# Designing a minibinder against a Halomonas gamma-butyrobetaine hydroxylase-like domain

The target is a gamma-butyrobetaine hydroxylase-like N-terminal domain-containing protein from Halomonas, and the sequence used may cover just one domain of it.

Target sequence: MTAIANSREHLRHTIAPPDGVHLNRRTREVEIRWPDGRTDRLACLTLRAACACSSCLHAKRSGRLALYDADITVVNAKPFGVSGLQLFFSDGHSRGVFPWAYLRELGGAE

Starting binder, 73 residues: GLSPYQEYVRNPDEIERNLDRAERGAMIEIPLKASPNKKVVLFMGGTWLVDDKGDNIYIRPISAREAIDLINQ

The two are predicted to dock like this:
Amino acid sequence: MTAIANSREHLRHTIAPPDGVHLNRRTREVEIRWPDGRTDRLACLTLRAACACSSCLHAKRSGRLALYDADITVVNAKPFGVSGLQLFFSDGHSRGVFPWAYLRELGGAE
Amino acid sequence: GLSPYQEYVRNPDEIERNLDRAERGAMIEIPLKASPNKKVVLFMGGTWLVDDKGDNIYIRPISAREAIDLINQ
Repeated sequence: MTAIANSREHLRHTIAPPDGVHLNRRTREVEIRWPDGRTDRLACLTLRAACACSSCLHAKRSGRLALYDADITVVNAKPFGVSGLQLFFSDGHSRGVFPWAYLRELGGAE
Repeated sequence: GLSPYQEYVRNPDEIERNLDRAERGAMIEIPLKASPNKKVVLFMGGTWLVDDKGDNIYIRPISAREAIDLINQ
């Protein structure tokens, strides 16, 4: 599982998958409905900046500043087993598998 | 285009190859005949219904029984 190796801690804290995920390409949001009734809306730019795949983590550890288009979108989303959601971004980045626990943490950030 | 995670099996003779690929993250997608925008996705123990309506994509978990019913109409 090359793409999710850098999110191992979130995978070890597995939570039940959501009841539904809705990707809206026009509003550039991913909406997640959790089994406890909470609904989170995550901007595609937030998700791109939060990508924790090996390439993204390496760039952050190297001190590189990431530059993303202001209008970046998620062009596709696919379930990744029971563990998380793979996101395909408009900049061609698709290595990011977001564990459900990580997505819930992102939705809870203030 | 297809990613390495977007493979699917439509006939039984492919199952053994796809099981070998599943250790490397293979994804099985089964388009629904009755609903051309919908597919069942089997991947690493997860069973999902994906409804791709262009600008809106809906994804939800389904049971194995529901998946079989949808595939068979």

The site centres on two target strands. The binder's fourth strand and the loop before it form backbone hydrogen bonds with target Val21, Leu23 and Arg25, while binder Val41, Phe43, Trp48 and Ile59 cover the target stretch from Ala77 to Gly81. All structures and binding effects here are computed, not measured.

## Step 1. Positions 29 and 43

The binder takes arginine in place of Glu29, which grazes target Lys78, and tyrosine in place of Phe43, which rests on target Phe80 and Gly81. The variant is predicted to bind worse than the start and is dropped. The binder shifts, Arg29 lies near target Lys78, and Tyr43 keeps only the Phe80 contact. Repulsion between the positive charges is a likely cause, though the added hydroxyl may contribute.

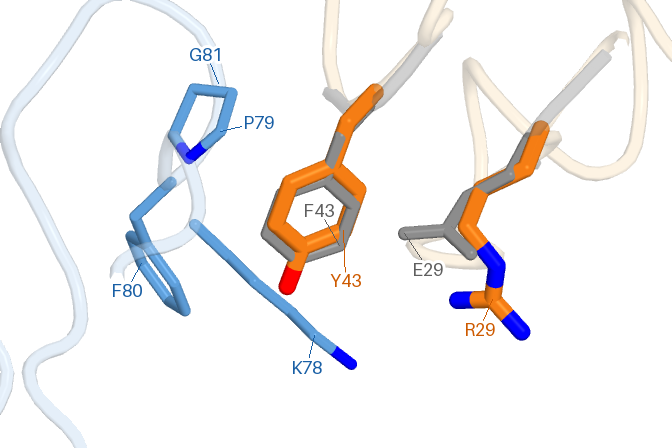
Arginine in place of Glu29 and tyrosine in place of Phe43 near target Lys78 and Phe80, with old side chains gray, new ones orange and target residues blue. Each close-up shows one of several predicted models, with close polar atoms joined by dashes; the text follows the consensus of the predictions, so the two can differ.

## Step 2. Positions 43 and 56

Leucine goes in place of Phe43, over target Phe80 and Gly81, and tyrosine in place of Asn56, which hydrogen-bonds to target His22. The pair underperforms in silico and is not kept. In a shifted pose, Leu43 touches only target Phe80, and Tyr56 leans on His22 without the hydrogen bond. Binder Trp48 also loses its bond to the target Gly81 backbone. These losses may outweigh new contacts made by the binder's first helix.

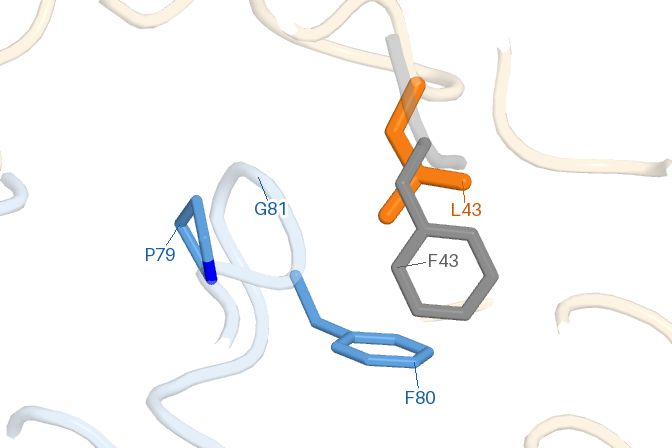
Leucine in place of Phe43, beside target Pro79, Phe80 and Gly81.

## Step 3. Positions 5 and 54

This step puts arginine in place of Tyr5, which has no stable target contact, and aspartate in place of Gly54, whose backbone hydrogen-bonds to target Arg25. The variant is predicted to bind better and becomes the running best. Neither new residue adds a contact, but binder Asp52 forms a salt bridge with target Arg25, binder Ile57 meets the same arginine, and binder Val50 reaches target Pro79. The benefit may therefore be indirect, and it cannot be assigned to either mutation.

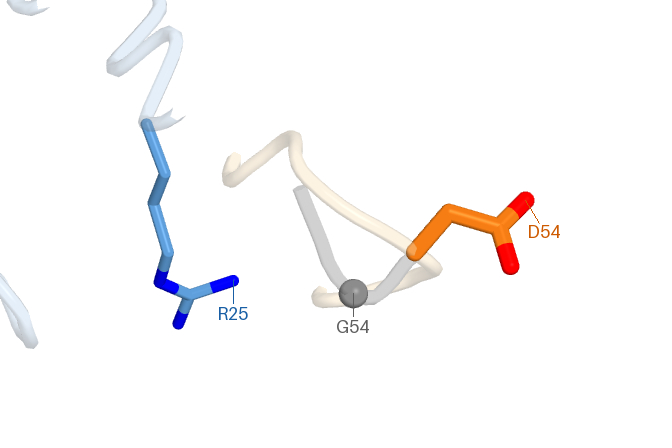
Aspartate in place of Gly54, next to target Arg25.

## Step 4. Positions 59 and 60

The fourth strand receives valine in place of Ile59 and proline in place of Arg60. Ile59 pairs with the backbone of target Val21 and covers target Ala77 and Pro79, while Arg60 only brushes target Asp19 and Gly20. The mutations are expected to reduce affinity sharply and are discarded. No reliable bound pose emerges. Proline lacks an amide hydrogen and fits strands poorly, so it may distort the pairing, and the shorter valine may also fill less space.

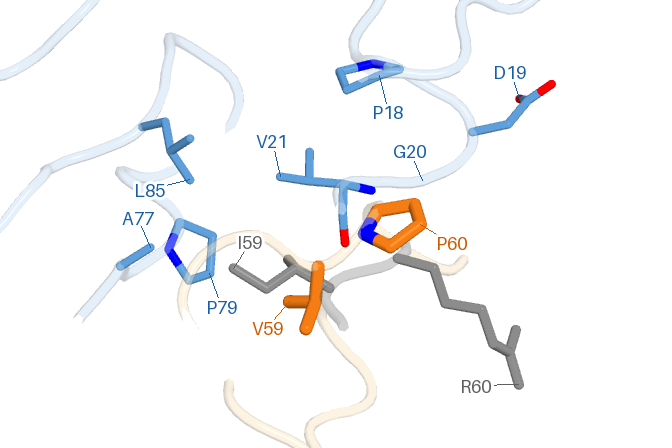
Valine in place of Ile59 and proline in place of Arg60, overlaid on the earlier pose near target Asp19, Val21 and Pro79.

## Step 5. Position 68

The mutation is leucine in place of Ile68, a second-helix residue with no lasting target contact. It is predicted to be neutral, and Ile68 stays. Leu68 is also clear of the target, as expected for a conservative swap away from the interface. A salt bridge between binder Glu29 and target Lys78 disappears at no evident cost.

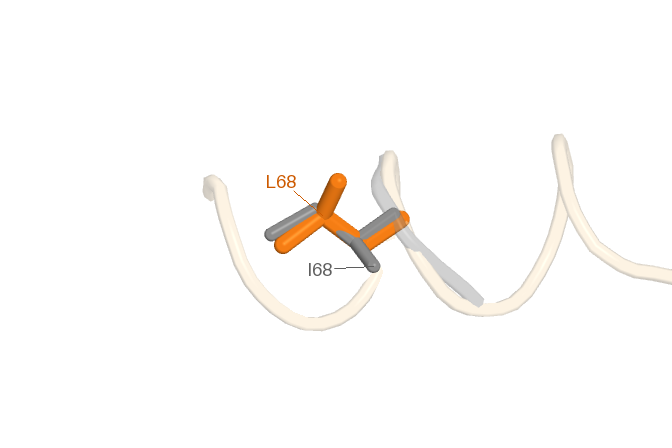
Leucine in place of Ile68, with no target residue near enough to show.

## Step 6. Positions 55 and 57

Tryptophan comes in place of Asp55, and glycine in place of Ile57. Asp55 pairs with the backbone of target Arg25 and touches target Arg26. Ile57 pairs with target Leu23 and lies against it and target Arg25 and Asn76. The variant is predicted to bind far worse and is set aside. It cannot be placed on the target with confidence. Glycine removes a hydrophobic, strand-favoring side chain and may loosen the pairing, while tryptophan may crowd the loop.

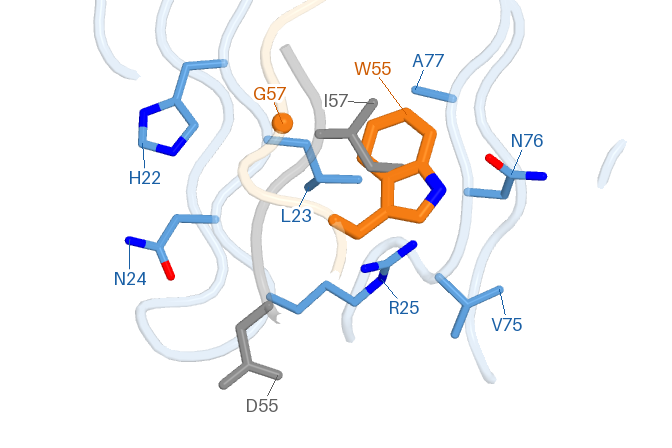
Tryptophan in place of Asp55 and glycine in place of Ile57, overlaid on the earlier pose near target Leu23, Arg25 and Asn76.

## Step 7. Positions 5 and 6

The first helix takes phenylalanine in place of Arg5 and glutamate in place of Gln6, neither of which contacts the target consistently. Together they are predicted to be beneficial, and both are carried forward. The pose adjusts, with Phe5 settling on target Ala52 and Tyr102 and binder Pro4 on target Ala101, Tyr102 and Glu105. Glu6 finds no steady partner, and binder Phe43 leaves target Gly81. The aromatic ring plausibly anchors the helix on a second hydrophobic patch, although it is not tested alone.

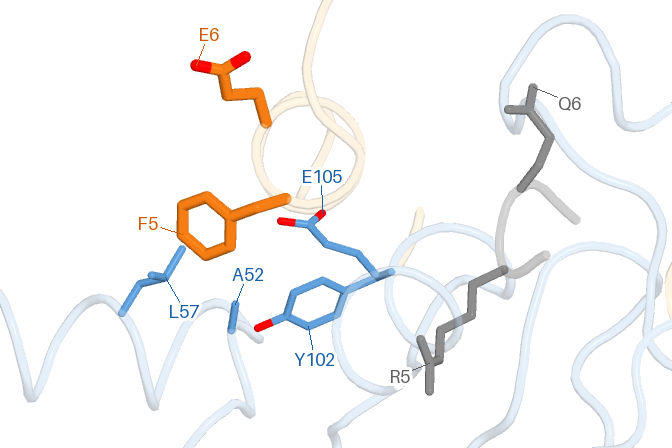
Phenylalanine in place of Arg5 and glutamate in place of Gln6 near target Ala52 and Tyr102, with the old binder overlaid on the new pose.

## Step 8. Positions 4 and 59

Arginine goes in place of Pro4, which sits on target Ala101, Tyr102 and Glu105, and tyrosine in place of Ile59, which covers target Ala77 and Pro79. This combination underperforms in silico, leaving the running best unchanged. Arg4 contacts only target Glu105, now with a salt bridge. Tyr59 keeps the strand pairing and hydrogen-bonds to target Asn76 and Ala77, but leaves Pro79. The pose moves, and binder Tyr8 and Trp48 lose hydrogen bonds. The new polar contacts may not repay the lost nonpolar fit.

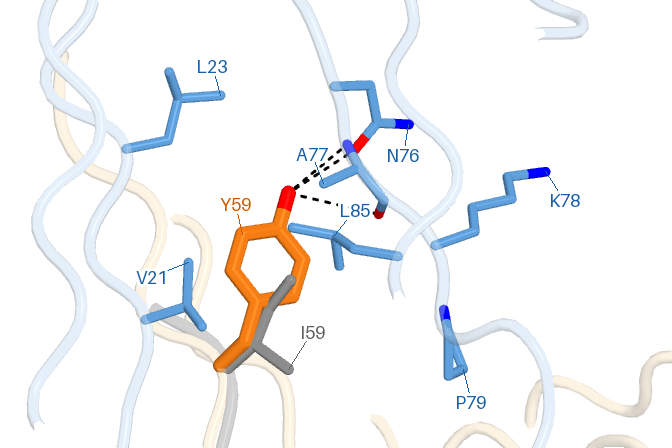
Tyrosine in place of Ile59, among target Val21, Asn76, Ala77 and Pro79.

## Step 9. Positions 4 and 48

Here leucine stands in place of Pro4, on target Ala101, Tyr102 and Glu105, and tyrosine in place of Trp48, which touches target Pro17, Pro79 and Trp100 and bonds to the Gly81 backbone. Predicted binding is about the same, and neither mutation is kept. Leu4 retains target Tyr102 and Glu105, and Tyr48 retains target Pro79 and the Gly81 bond. Each seems to preserve the core of the old role, though gains at binder Phe5 and Glu6 could be masking losses at binder Tyr8.

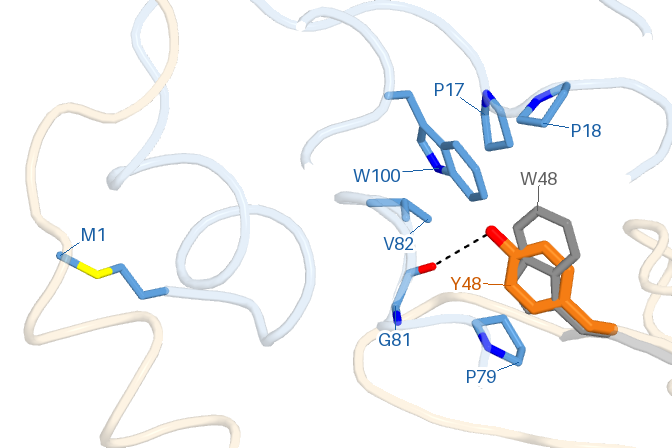
Tyrosine in place of Trp48, with target Pro17, Pro79, Gly81 and Trp100.

## Step 10. Positions 19 and 44

The mutations are glutamine in place of Leu19, which nestles among target Phe80, Gln86, Arg95 and Val97, and aspartate in place of Met44, which skims target Gly81 and Val82. They are predicted to be deleterious and are dropped. Gln19 only grazes target Arg95, Asp44 stays peripheral, and binder Pro4 and Tyr8 lose contacts. Losing a hydrophobic anchor for the helix is the likelier cause, though the new charge may matter too.

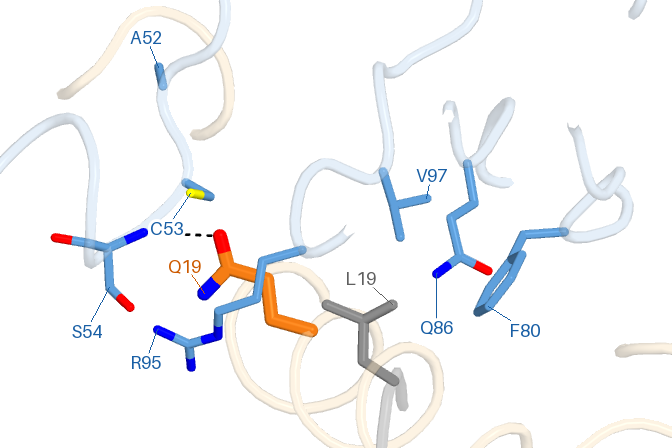
Glutamine in place of Leu19, near target Phe80, Gln86, Arg95 and Val97.

## Step 11. Position 54

Glycine returns in place of Asp54, whose backbone bonds to target Arg25. Affinity is expected to be essentially unchanged, and Asp54 stays. Gly54 makes the same bond, although the salt bridge from binder Asp52 to that arginine is among the contacts lost. The side chain at position 54 thus appears to matter little in this background.

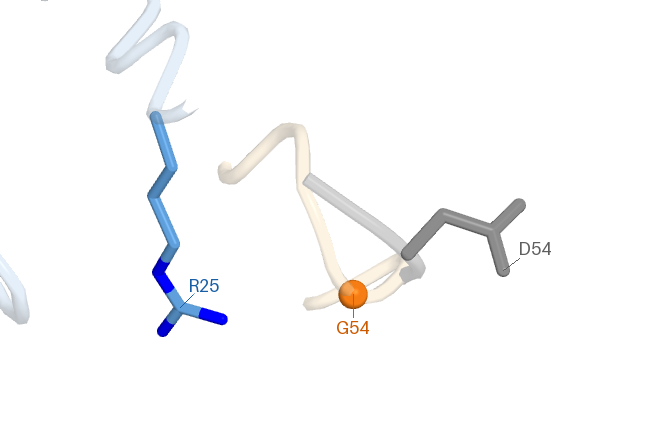
Glycine in place of Asp54, beside target Arg25.

## Step 12. Positions 56 and 61

The binder receives tryptophan in place of Asn56, a hydrogen-bond partner of target His22, and tyrosine in place of Pro61, which rests on target Asp19. It is predicted to bind worse, so neither is retained. Trp56 lies against target His22 and Asn24, while Tyr61 reaches target Pro17 and Val82 and pairs with the Asp19 backbone. However, target His22 loses its hydrogen bonds to both binder position 56 and Tyr58, which may cost more than the larger rings return.

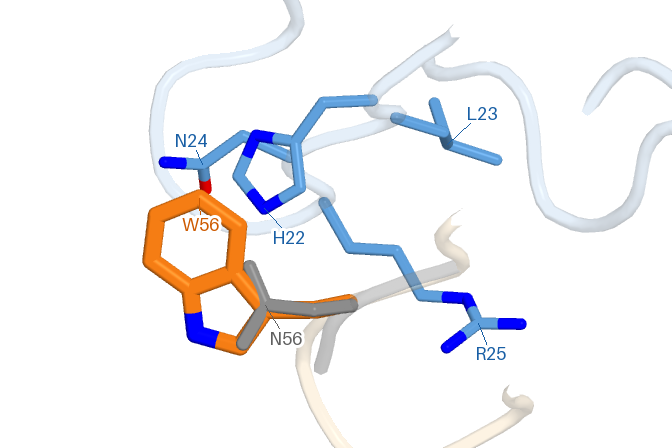
Tryptophan in place of Asn56, alongside target His22 and Asn24.

## Step 13. Position 12

Methionine goes in place of Pro12, a first-helix residue in marginal contact with target Ser54. The variant outperforms the running best in silico and replaces it. Met12 lies against target Cys53, and binder Glu16 gains a hydrogen bond to the target Ser54 backbone. Some contacts lapse, including the salt bridge from Glu16 to target Arg95. Methionine probably helps by reaching farther, and removing a proline may also let the helix form more regularly.

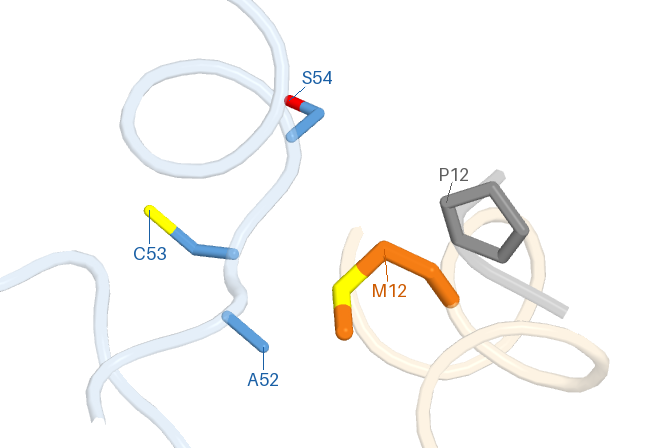
Methionine in place of Pro12, by target Ala52, Cys53 and Ser54.

## Step 14. Positions 8 and 43

This step puts phenylalanine in place of Tyr8 and aspartate in place of Phe43. Tyr8 touches target Ala52, Val97, Pro99 and Tyr102 and bonds to the Val97 backbone, while Phe43 rests on target Phe80. The pair is predicted to be strongly deleterious and is rejected. The binder shifts, Phe8 has no stable contact, and binder Pro4 and Phe5 lose packing. Asp43 bonds to the target Gly81 backbone but leaves Phe80. Both the missing hydroxyl and a charge on a hydrophobic surface could be responsible.

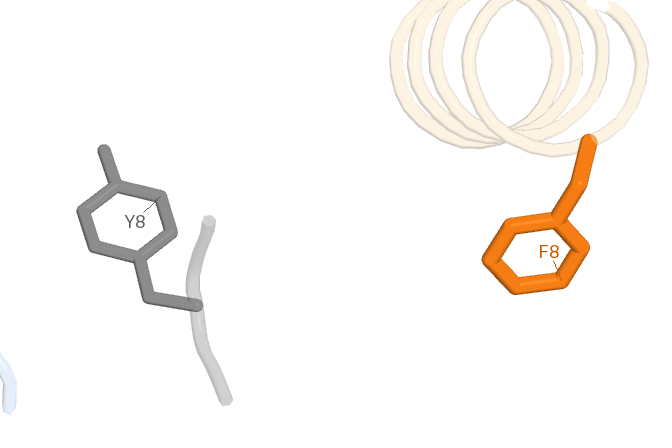
Phenylalanine in place of Tyr8, with the old binder overlaid on the new pose and no target residue near enough to show.

## Step 15. Position 60

The fourth strand takes methionine in place of Arg60, which lightly touches target Asp19 and Gly20. The mutation is predicted to be neutral and is not adopted. Met60 likewise only brushes target Asp19. This tolerance suggests that the predicted loss in step 4 comes from the proline or the valine rather than from removing arginine.

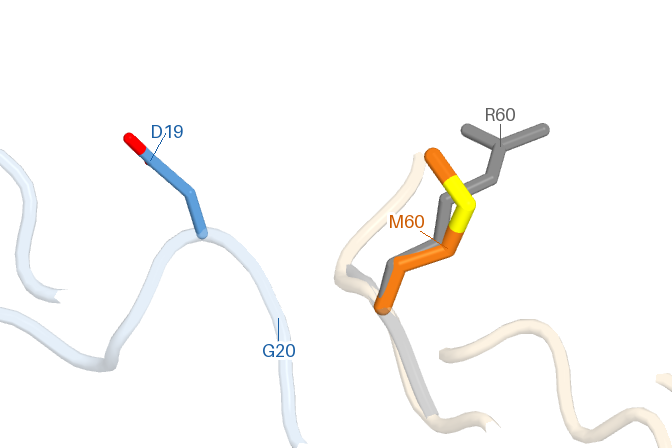
Methionine in place of Arg60, near target Asp19 and Gly20.

## Step 16. Positions 8 and 46

Serine comes in place of Tyr8, which sits among target Ala52, Val97, Pro99 and Tyr102, and threonine in place of Gly46, at the edge of target Gly81 and Val82. The mutations are expected to reduce affinity and are left behind. Ser8 merely grazes target Leu57. Thr46 presses on target Gly81, and binder Trp48 loses its bond there. Serine is probably too small to stand in for the ring, and threonine may disturb the neighboring contact.

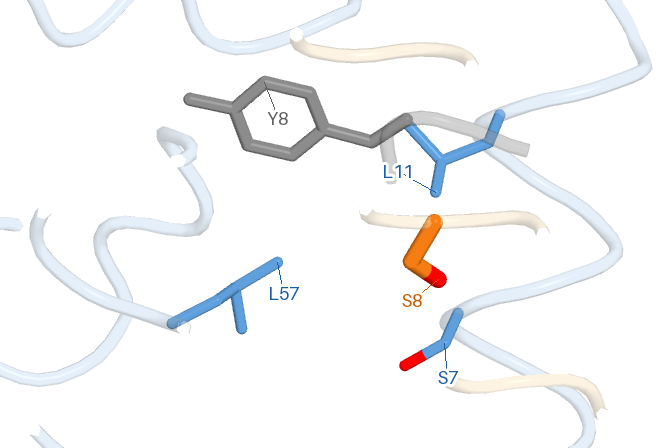
Serine in place of Tyr8 near target Ser7, Leu11 and Leu57, with the old binder overlaid on the new pose.

## Step 17. Positions 23 and 52

Glycine goes in place of Glu23, which forms a salt bridge with target Arg95, and glutamate in place of Asp52, which forms one with target Arg25. The variant is predicted to bind about equally well, and the running best stands. Glu52 preserves its bridge, whereas Gly23 makes no steady contact. The bridge from binder Glu23 seems dispensable, perhaps because exposed charge pairs compete with water.

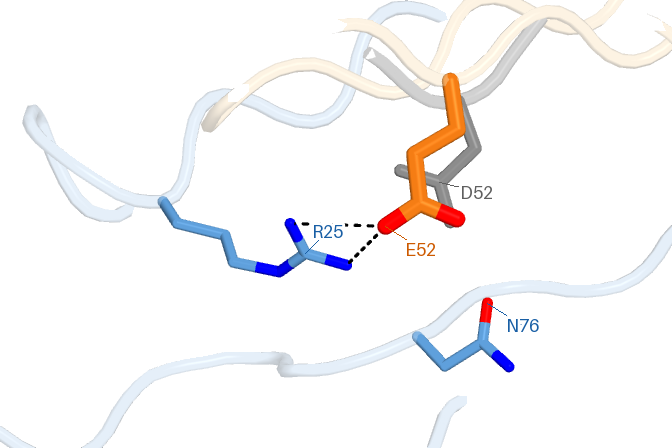
Glutamate in place of Asp52, with target Arg25 and Asn76.

## The resulting design

The overall best is the design from step 13. It has phenylalanine in place of Tyr5, glutamate in place of Gln6, methionine in place of Pro12 and aspartate in place of Gly54. It is predicted to bind far better than the start, with a confidently modelled interface.

Final sequence: GLSPFEEYVRNMDEIERNLDRAERGAMIEIPLKASPNKKVVLFMGGTWLVDDKDDNIYIRPISAREAIDLINQ

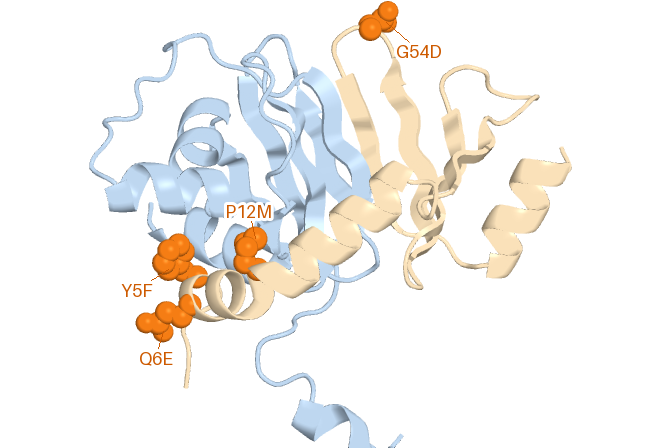
The final complex, with the target pale blue, the binder pale orange and side chains that differ from the start as orange spheres.

## What this target wants from a binder

The predictions favor an intact binder strand paired with target Val21 to Arg25, carrying branched hydrophobic side chains at positions 57 and 59 and a small hydrogen-bonding one at 56 for target His22. Over target Pro79 to Gly81, they favor phenylalanine at binder position 43 and an aromatic hydrogen-bond donor, tryptophan or tyrosine, at 48.

They also favor a first helix that forms a second, largely hydrophobic contact surface. This means a nonpolar residue at binder position 4, Phe5 on target Ala52 and Tyr102, Tyr8 bonded to target Val97, Met12 on target Cys53, and Leu19 against target Phe80 and Val97. Binder positions 23, 52, 54, 60 and 68 tolerate the substitutions tried.

The predictions argue against proline or glycine within the paired stretch of strand, a positive charge facing target Lys78, bulky rings at binder positions 56 and 59, polar replacements for binder Leu19 or Phe43, and trimming binder Tyr8. These cautions come from paired mutations, so each residue's share remains an inference.